The target is an SH3 domain-containing protein from Betaproteobacteria.

Target sequence: MIVSIDFSLFSSPTKAYGNVTGDICIDGSVQVGDDVRILQPEEGDWFTGSLKVISISKIPGDSKLLIGLQDVVTRTPEDAARLCFRFKREIGWFCDVYD

Starting nanobody, numbered sequentially: QVQLVESGGGSVQAGGSLRLSCAASGNISSVSRMGWFRQAPGKEREGVAALLKVTRRTYYADSVKGRFTVSLDNAKNTVYLQMNSLKPEDTALYYCAALSPRVNVELGYLTVKWYWGQGTQVTVSA

Predicted starting complex, target first:
Amino acid sequence: MIVSIDFSLFSSPTKAYGNVTGDICIDGSVQVGDDVRILQPEEGDWFTGSLKVISISKIPGDSKLLIGLQDVVTRTPEDAARLCFRFKREIGWFCDVYD
Amino acid sequence: QVQLVESGGGSVQAGGSLRLSCAASGNISSVSRMGWFRQAPGKEREGVAALLKVTRRTYYADSVKGRFTVSLDNAKNTVYLQMNSLKPEDTALYYCAALSPRVNVELGYLTVKWYWGQGTQVTVSA
């Protein structure tokens, strides 16, 4: 089934960087607590490429689901920007960067 | 497998309009994003416009924003690119693209497939 994904990206434990949204096809069922692979892991990368499902809700007037994933906390704004670039280029997702 | 067939390319004078179409067929149920890329001679292929199928959210390159509009007819599985106020710089081979990111939660893996049309030429003369 095709679902919509939503989570936040932080450039430090206390500083929000942006919001990531996109669509993905999930094979089988999905539950809160499941891990979802959203990027291929790269050797030596601190980000594993998977995030935990923290919420599942219905889009009003639609049978489609909105899946909230665990927020990603990077160490620096540069790491956050690199992840946004990977989401855009590798899986076509949208990153709204905050001012 | 997803097959993409573009149409609507051609020649037009600067300031003119064209509408490109891309008909999708095959296993299209897993396609999450459709859009348009272009490649001018001697340049790298660049993204032009894209649409998410679930939310209908759209994206545009800065160079085309306000002039181009992407849309989807779900009943026909066809994505369109309306190109207005065309410039010589818009001259390129235009490709339809479809993206199918798929995750198997139980097995914990991600597969991402891109599907491409053969392209349709757009030529804008001064």
């Amino acid at each position: 089934m095709i679902v919509s994904i939503d989570f936040s990206l932080f450039s430090s434990p206390t500083k929000a960087y942006g919001n990531v949204t996109g669509d993905i096809c999930i094979d089988g069922s999905v539950q809160v607590g499941d891990d979802v692979r959203i990027l291929q892991p790269e050797e030596g990368d601190w980000f594993t490429g998977s995030l935990k499902v923290i919420s599942i809700s219905k889009i009003p007037g639609d049978s489609k689901l909105l899946i909230g994933l665990q927020d990603v906390v990077t160490r620096t704004p540069e790491d956050a920007a690199r992840l946004c670039f990977r989401f855009k280029r590798e899986i076509g997702w949208f990153c709204d960067v905050y001012d | 497998q997803v097959q993409l067939v573009e149409s609507g390319g051609g020649s037009v004078q600067a300031g003119g309009s064209l509408r490109l179409s891309c008909a999708a067929s095959g296993n299209i149920s897993s396609v999450s994003r459709m859009g348009w890329f272009r490649q001018a001679p001697g340049k790298e292929r660049e993204g032009v416009a894209a649409l998410l199928k679930v939310t209908r959210r759209t994206y545009y390159a800065d160079s085309v924003k306000g002039r181009f509009t992407v849309s989807l007819d779900n009943a026909k599985n066809t994505v369109y690119l309306q190109m207005n106020s065309l410039k010589p710089e818009d001259t390129a081979l235009y490709y339809c693209a479809a993206l199918s990111p798929r995750v198997n939660v139980e097995l914990g893996y991600l597969t991402v497939k891109w599907y491409w049309g053969q392209g349709t030429q757009v030529t804008v003369s001064a």

All structures and binding effects here come from computation rather than experiment.

Trial 1 makes V31L/Y59L/V112Y in the nanobody. Y59 in CDR2 rests on target F94, while V31 grazes target I2 and V112 grazes target E90 and I91. The variant is a much poorer predicted binder. It cannot be placed reliably on the target, so no contacts show which change is responsible.

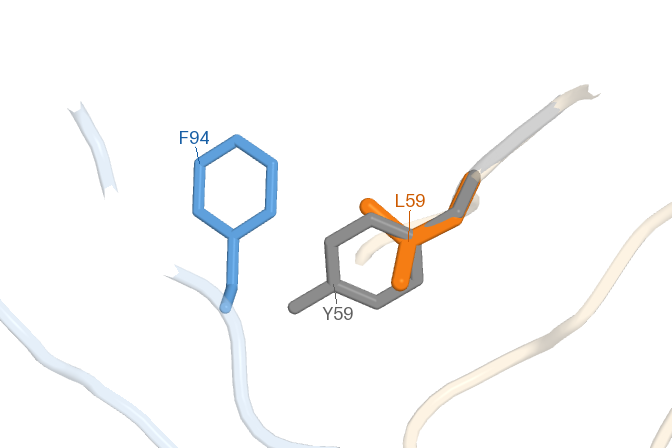
Y59L beside target F94, with the old side chain gray, the new one orange and the target blue. These views use one predicted model apiece and draw its polar contacts as dashes; a bond that most other predictions lack is treated as absent in the text.

Trial 2, Y59E/L99K, replaces the same tyrosine and a CDR3 leucine that lies against target I91. It is predicted to weaken binding greatly. No dependable pose emerges, but charged groups plausibly suit these two hydrophobic partners poorly.

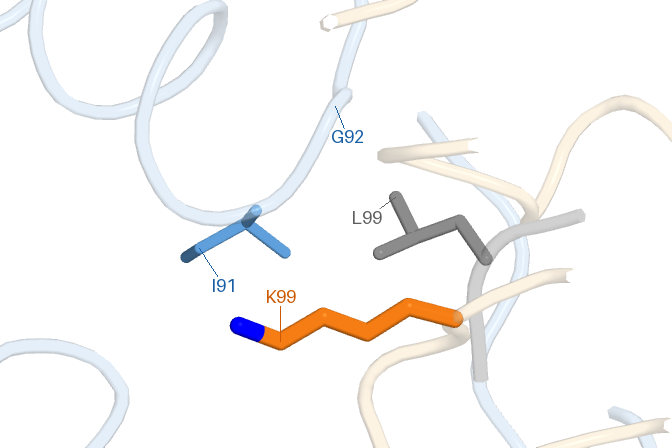
L99K with target I91 and G92.

Trial 3 makes N104Y/L110Y in CDR3. N104 only brushes target D27, whereas L110 nestles against target R37, I38 and L39 and hydrogen-bonds through its backbone to Q40. The pair is expected to reduce affinity sharply. The binding mode becomes uncertain; one or both rings may be too large.

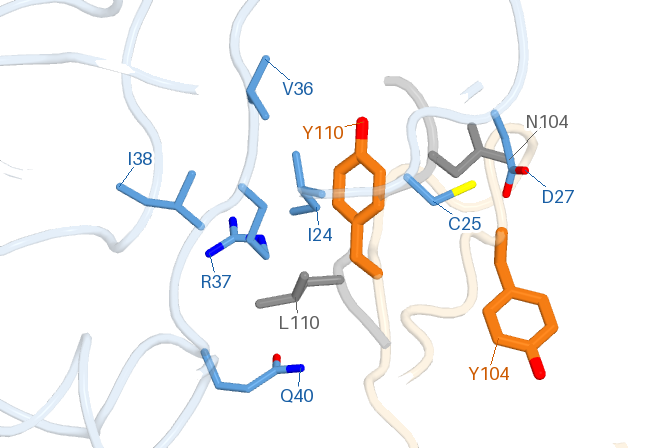
N104Y/L110Y near target D27, R37, I38 and Q40.

Trial 4 is S30R/L52I. S30 in CDR1 touches target C25, and L52 in CDR2 just reaches target G22, D23 and G92. The result is expected to be a far weaker binder, with no trustworthy pose to explain why.

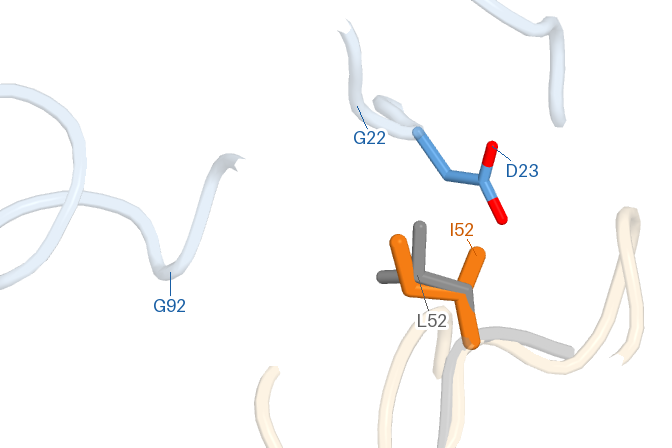
L52I with target G22, D23 and G92.

Trial 5 changes that loosely engaged leucine alone, with L52F. This is a better predicted binder and replaces the starting nanobody as the working design. F52 lies against target K88, G92, W93 and F94, and binder V54 gains contact with target G22. The broad ring probably fills space beside the target's aromatic residues that leucine leaves open.

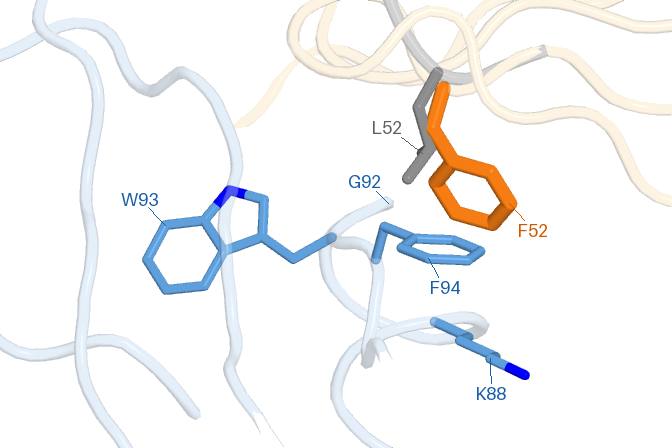
L52F with target K88, G92, W93 and F94.

Trial 6 makes S32T/R102L. S32 in CDR1 hydrogen-bonds to the backbone of target I91 and touches G92. R102 in CDR3 lies along target C25 and forms a salt bridge with D27. The changes are predicted to diminish binding greatly, and the complex is not reliably modelled. This working design may depend on one or both of those polar interactions.

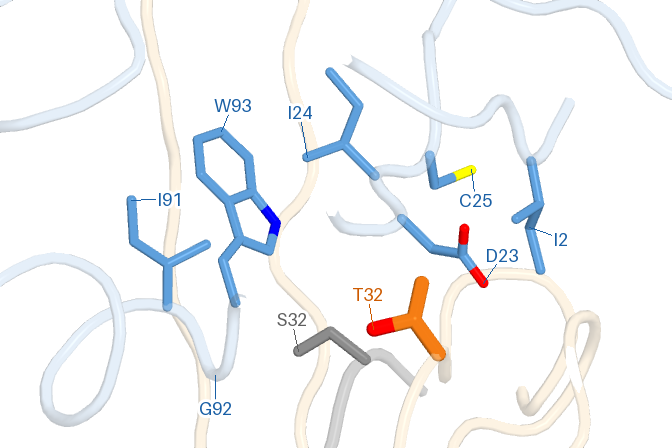
S32T near target D23, I24, I91 and G92.

Trial 7, F52L/R57F/P101L, removes the ring beside target W93 and alters two more sites. R57 in CDR2 leans on target F94 and pairs with the charge of D96. P101 in CDR3 touches target I24 and I91 and shares a backbone hydrogen bond with C25. Predicted binding is far weaker, with no clear pose. The lost ring, the lost salt bridge or crowding at 101 could each contribute.

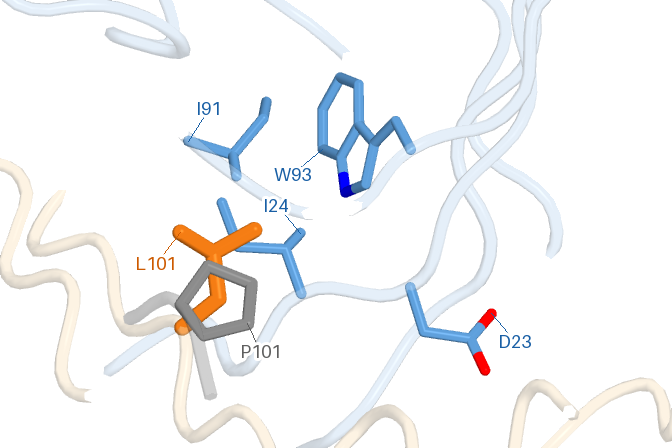
P101L with target D23, I24, I91 and W93.

Trial 8, G108Y, replaces a CDR3 glycine whose backbone hydrogen-bonds to target R37. It is expected to reduce affinity severely. The contacts cannot be read with confidence, but a bulky ring may not fit this part of the loop.

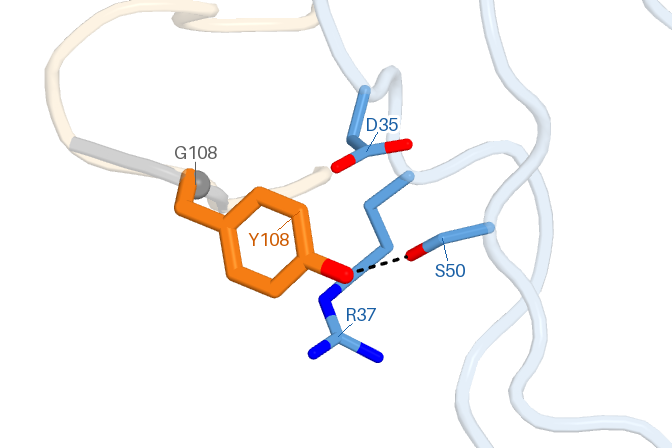
G108Y with target D35, R37 and S50.

Trial 9 makes K53R/P101A/G108N. K53 in CDR2 has no consistent partner, P101 sits on target I24 and I91, and G108 bonds to target R37. The combination is predicted to boost binding greatly and becomes the working design.

The R53 backbone now hydrogen-bonds to target D23. A101 gives up target I24 but keeps I91 and the C25 bond, while N108 keeps the bond to target R37 and adds one to S50. CDR1 also shifts: S30 meets target C25, S32 moves from target I91 and G92 to D23, and R33 bonds to the target backbone at G92 instead of K88. The loops seem to settle into a better fit, though no single change can be credited.

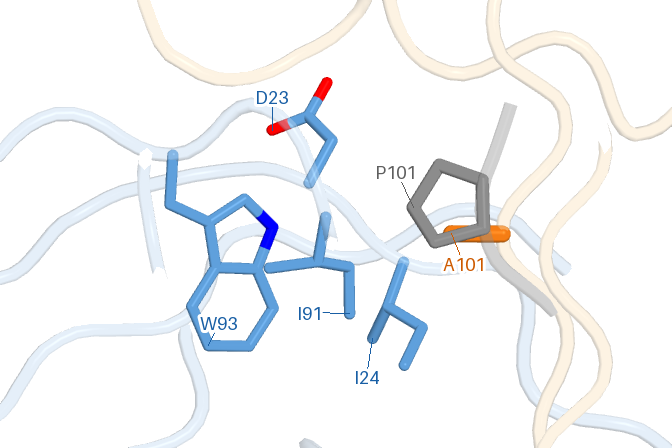
P101A with target D23, I24, I91 and W93.

Trial 10, Y59V, shrinks the tyrosine resting on target F94. The variant is a much poorer predicted binder. V59 still reaches F94, but binder T55 loses its hydrogen bonds to target S4, G22 and D23. This suggests that the tyrosine helps position the rest of CDR2.

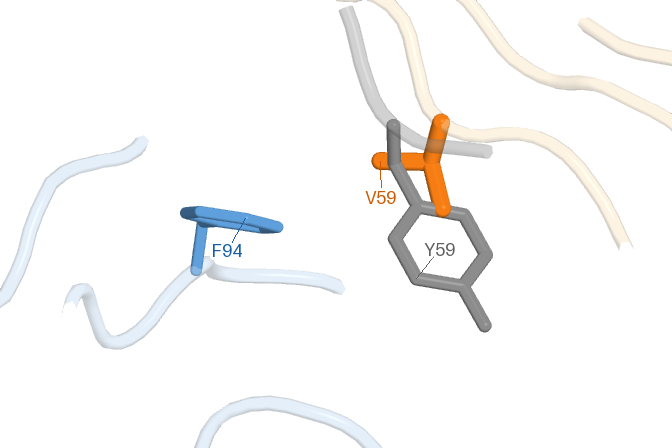
Y59V with target F94.

Trial 11 is F52V/R57G. F52 now covers target G22, D23, G92, W93 and F94, and R57 still engages target F94 and D96. The pair is predicted to weaken binding drastically. No convincing pose remains, probably because both aromatic packing and a salt bridge are removed.

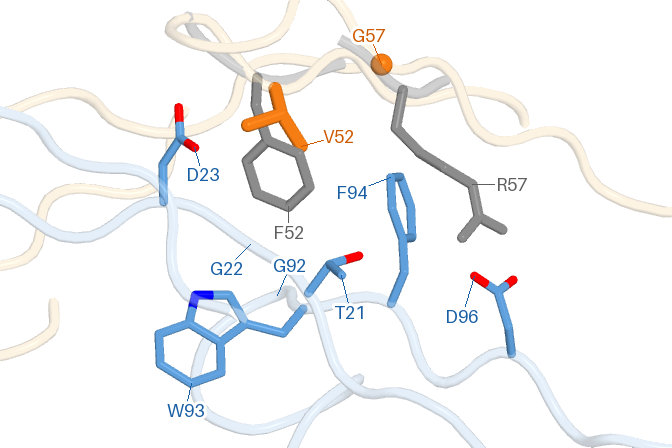
F52V/R57G near target G92, W93, F94 and D96.

Trial 12, S30V/F52N/Y59L, alters the serine on target C25 and both rings that meet target F94. This is expected to be a far weaker binder. V30 and L59 keep their partners, but N52 reaches only target D23 and F94. Binder V54 loses target V3 and S4, and T55 loses its bond to S4. Smaller side chains at 52 and 59 may leave CDR2 poorly seated.

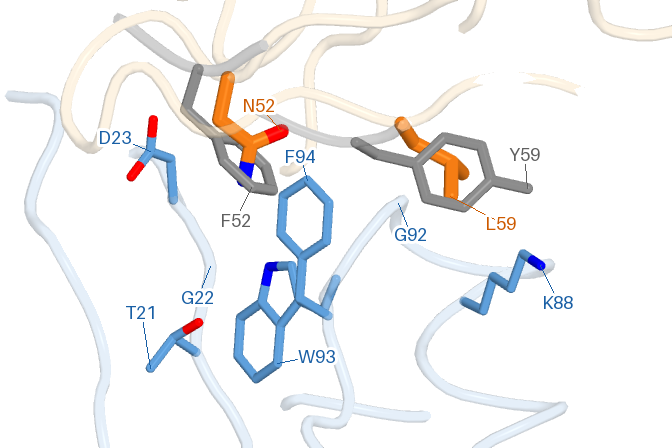
F52N/Y59L near target D23, G92, W93 and F94.

Trial 13 makes R57N/V103E/V112R. R57 pairs with target D96, and V112 skims target E90 and I91. V103 in CDR3 sits among target I24, I26, V36 and R37, with backbone bonds to C25 and D27. The changes are predicted to diminish binding severely. The pose is unresolved, but placing a charge in V103's largely hydrophobic site is one likely cost.

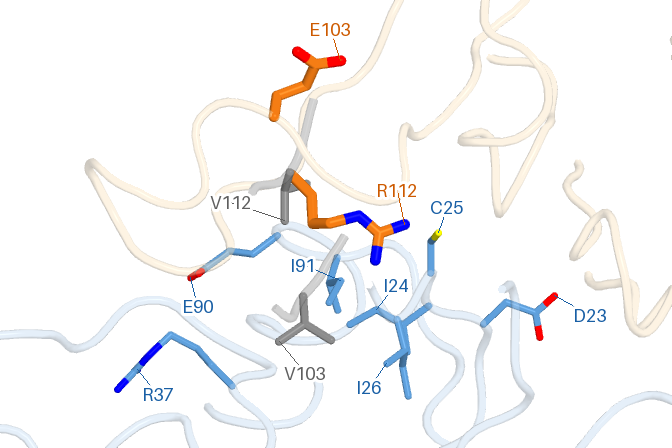
V103E/V112R near target I24, I26, R37, E90 and I91.

Trial 14 repeats S32T/R102L on the current working design, where S32 touches target D23 and R102 keeps its salt bridge to target D27 without touching C25. This time the pair is expected to enhance affinity, and it is carried forward.

T32 contacts target I2, D23 and I24, and L102 lies on target C25 and D27. Binder N104 and Y109 now hydrogen-bond to D27, while N108 loses its bonds to target R37 and S50. The extra packing and new bonds may outweigh the lost salt bridge. The contrast with trial 6 suggests that K53R/P101A/G108N positions the loops to accept this pair.

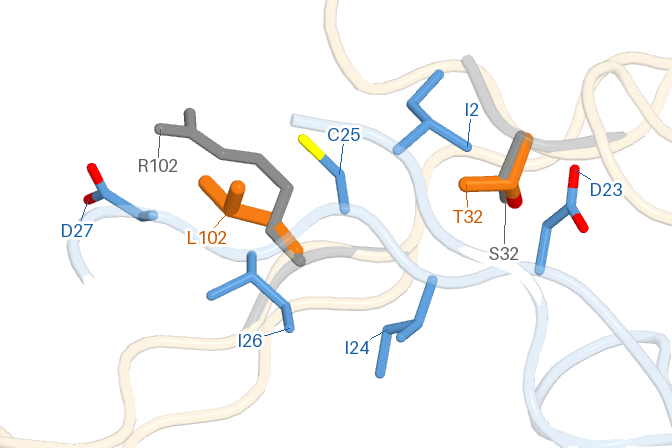
S32T/R102L near target I2, D23, I24, C25 and D27.

Trial 15 is R33L/A50I/V54E. R33 bonds to the backbone of target G92 and touches F94, which binder A50 only grazes. V54 contacts target I2, V3, S4, D23 and K64. The variant is a far poorer predicted binder. L33 retains only packing against target G92, I50 finds no stable partner, and E54 keeps just target I2 and K64. Binder R53 and T55 lose bonds to target D23 and G22, respectively. Repulsion between E54 and target D23 may contribute, as may the missing R33 bond.

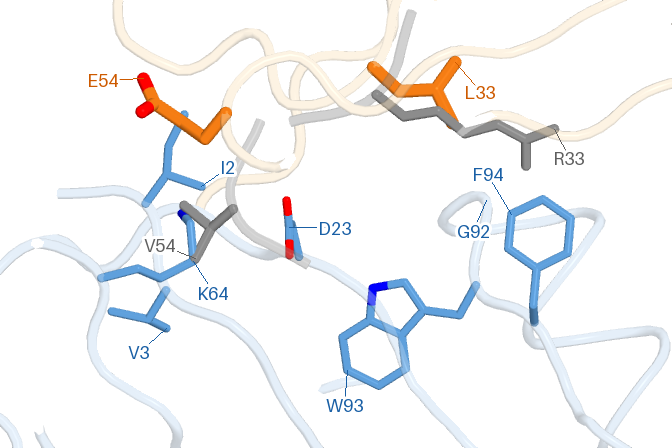
R33L/V54E near target I2, D23, K64, G92 and F94.

Trial 16 makes T55L/L110V. T55 in CDR2 hydrogen-bonds to target S4, G22 and D23, and L110 rests on target R37, I38 and L39. The pair is predicted to weaken binding and is not kept. V110 preserves the leucine's contacts, whereas L55 lies on target T21 and F94 and retains only its backbone bond to D23. Binder N108 and W114 gain hydrogen bonds, but N104 loses its bond and V103 slips off target I26 and R37. The missing threonine hydroxyl is a plausible cause, though V110 may share in the loss.

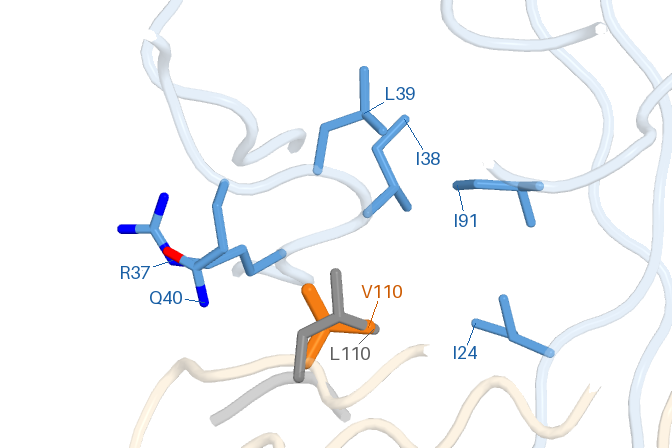
L110V near target R37, I38, L39 and Q40.

The best design is that of trial 14, a far better predicted binder than the start, carrying S32T/L52F/K53R/P101A/R102L/G108N.

Final sequence: QVQLVESGGGSVQAGGSLRLSCAASGNISSVTRMGWFRQAPGKEREGVAALFRVTRRTYYADSVKGRFTVSLDNAKNTVYLQMNSLKPEDTALYYCAALSALVNVELNYLTVKWYWGQGTQVTVSA

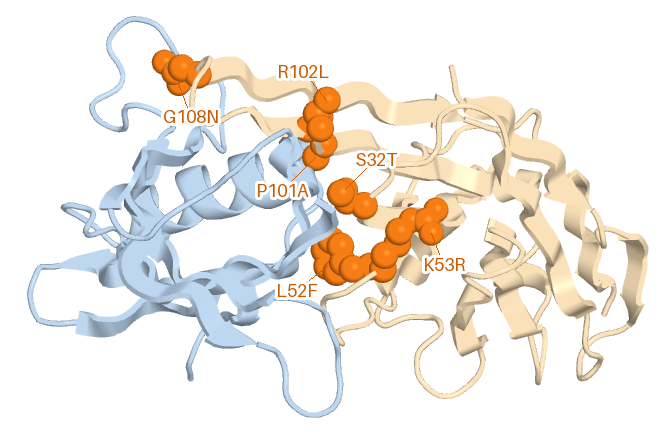
The final complex, with the target pale blue, the binder pale orange and the changed side chains as orange spheres.

The predictions favor a binder that holds this target through both CDR2 and CDR3. In CDR2, they favor aromatic F52 against target G92, W93 and F94, with Y59 also on F94 and positive R57 opposite target D96. Nonpolar V54 and hydroxyl-bearing T55 suit the surface around target I2, S4 and D23, supported by T32 and R33 in CDR1.

In CDR3, the favored design pairs its backbone with target C25 and D27 through small A101 and hydrophobic V103, and rests aliphatic L110 on target R37 to L39. The T32/L102 pair is favored only once R53/A101/N108 is present.

The clearest changes to avoid are shrinking Y59 to valine and placing tyrosine at 108. Less directly, the combined changes argue against losing the ring at 52 or the hydroxyl at 55, and against charges at binder positions 54, 59, 99 and 103.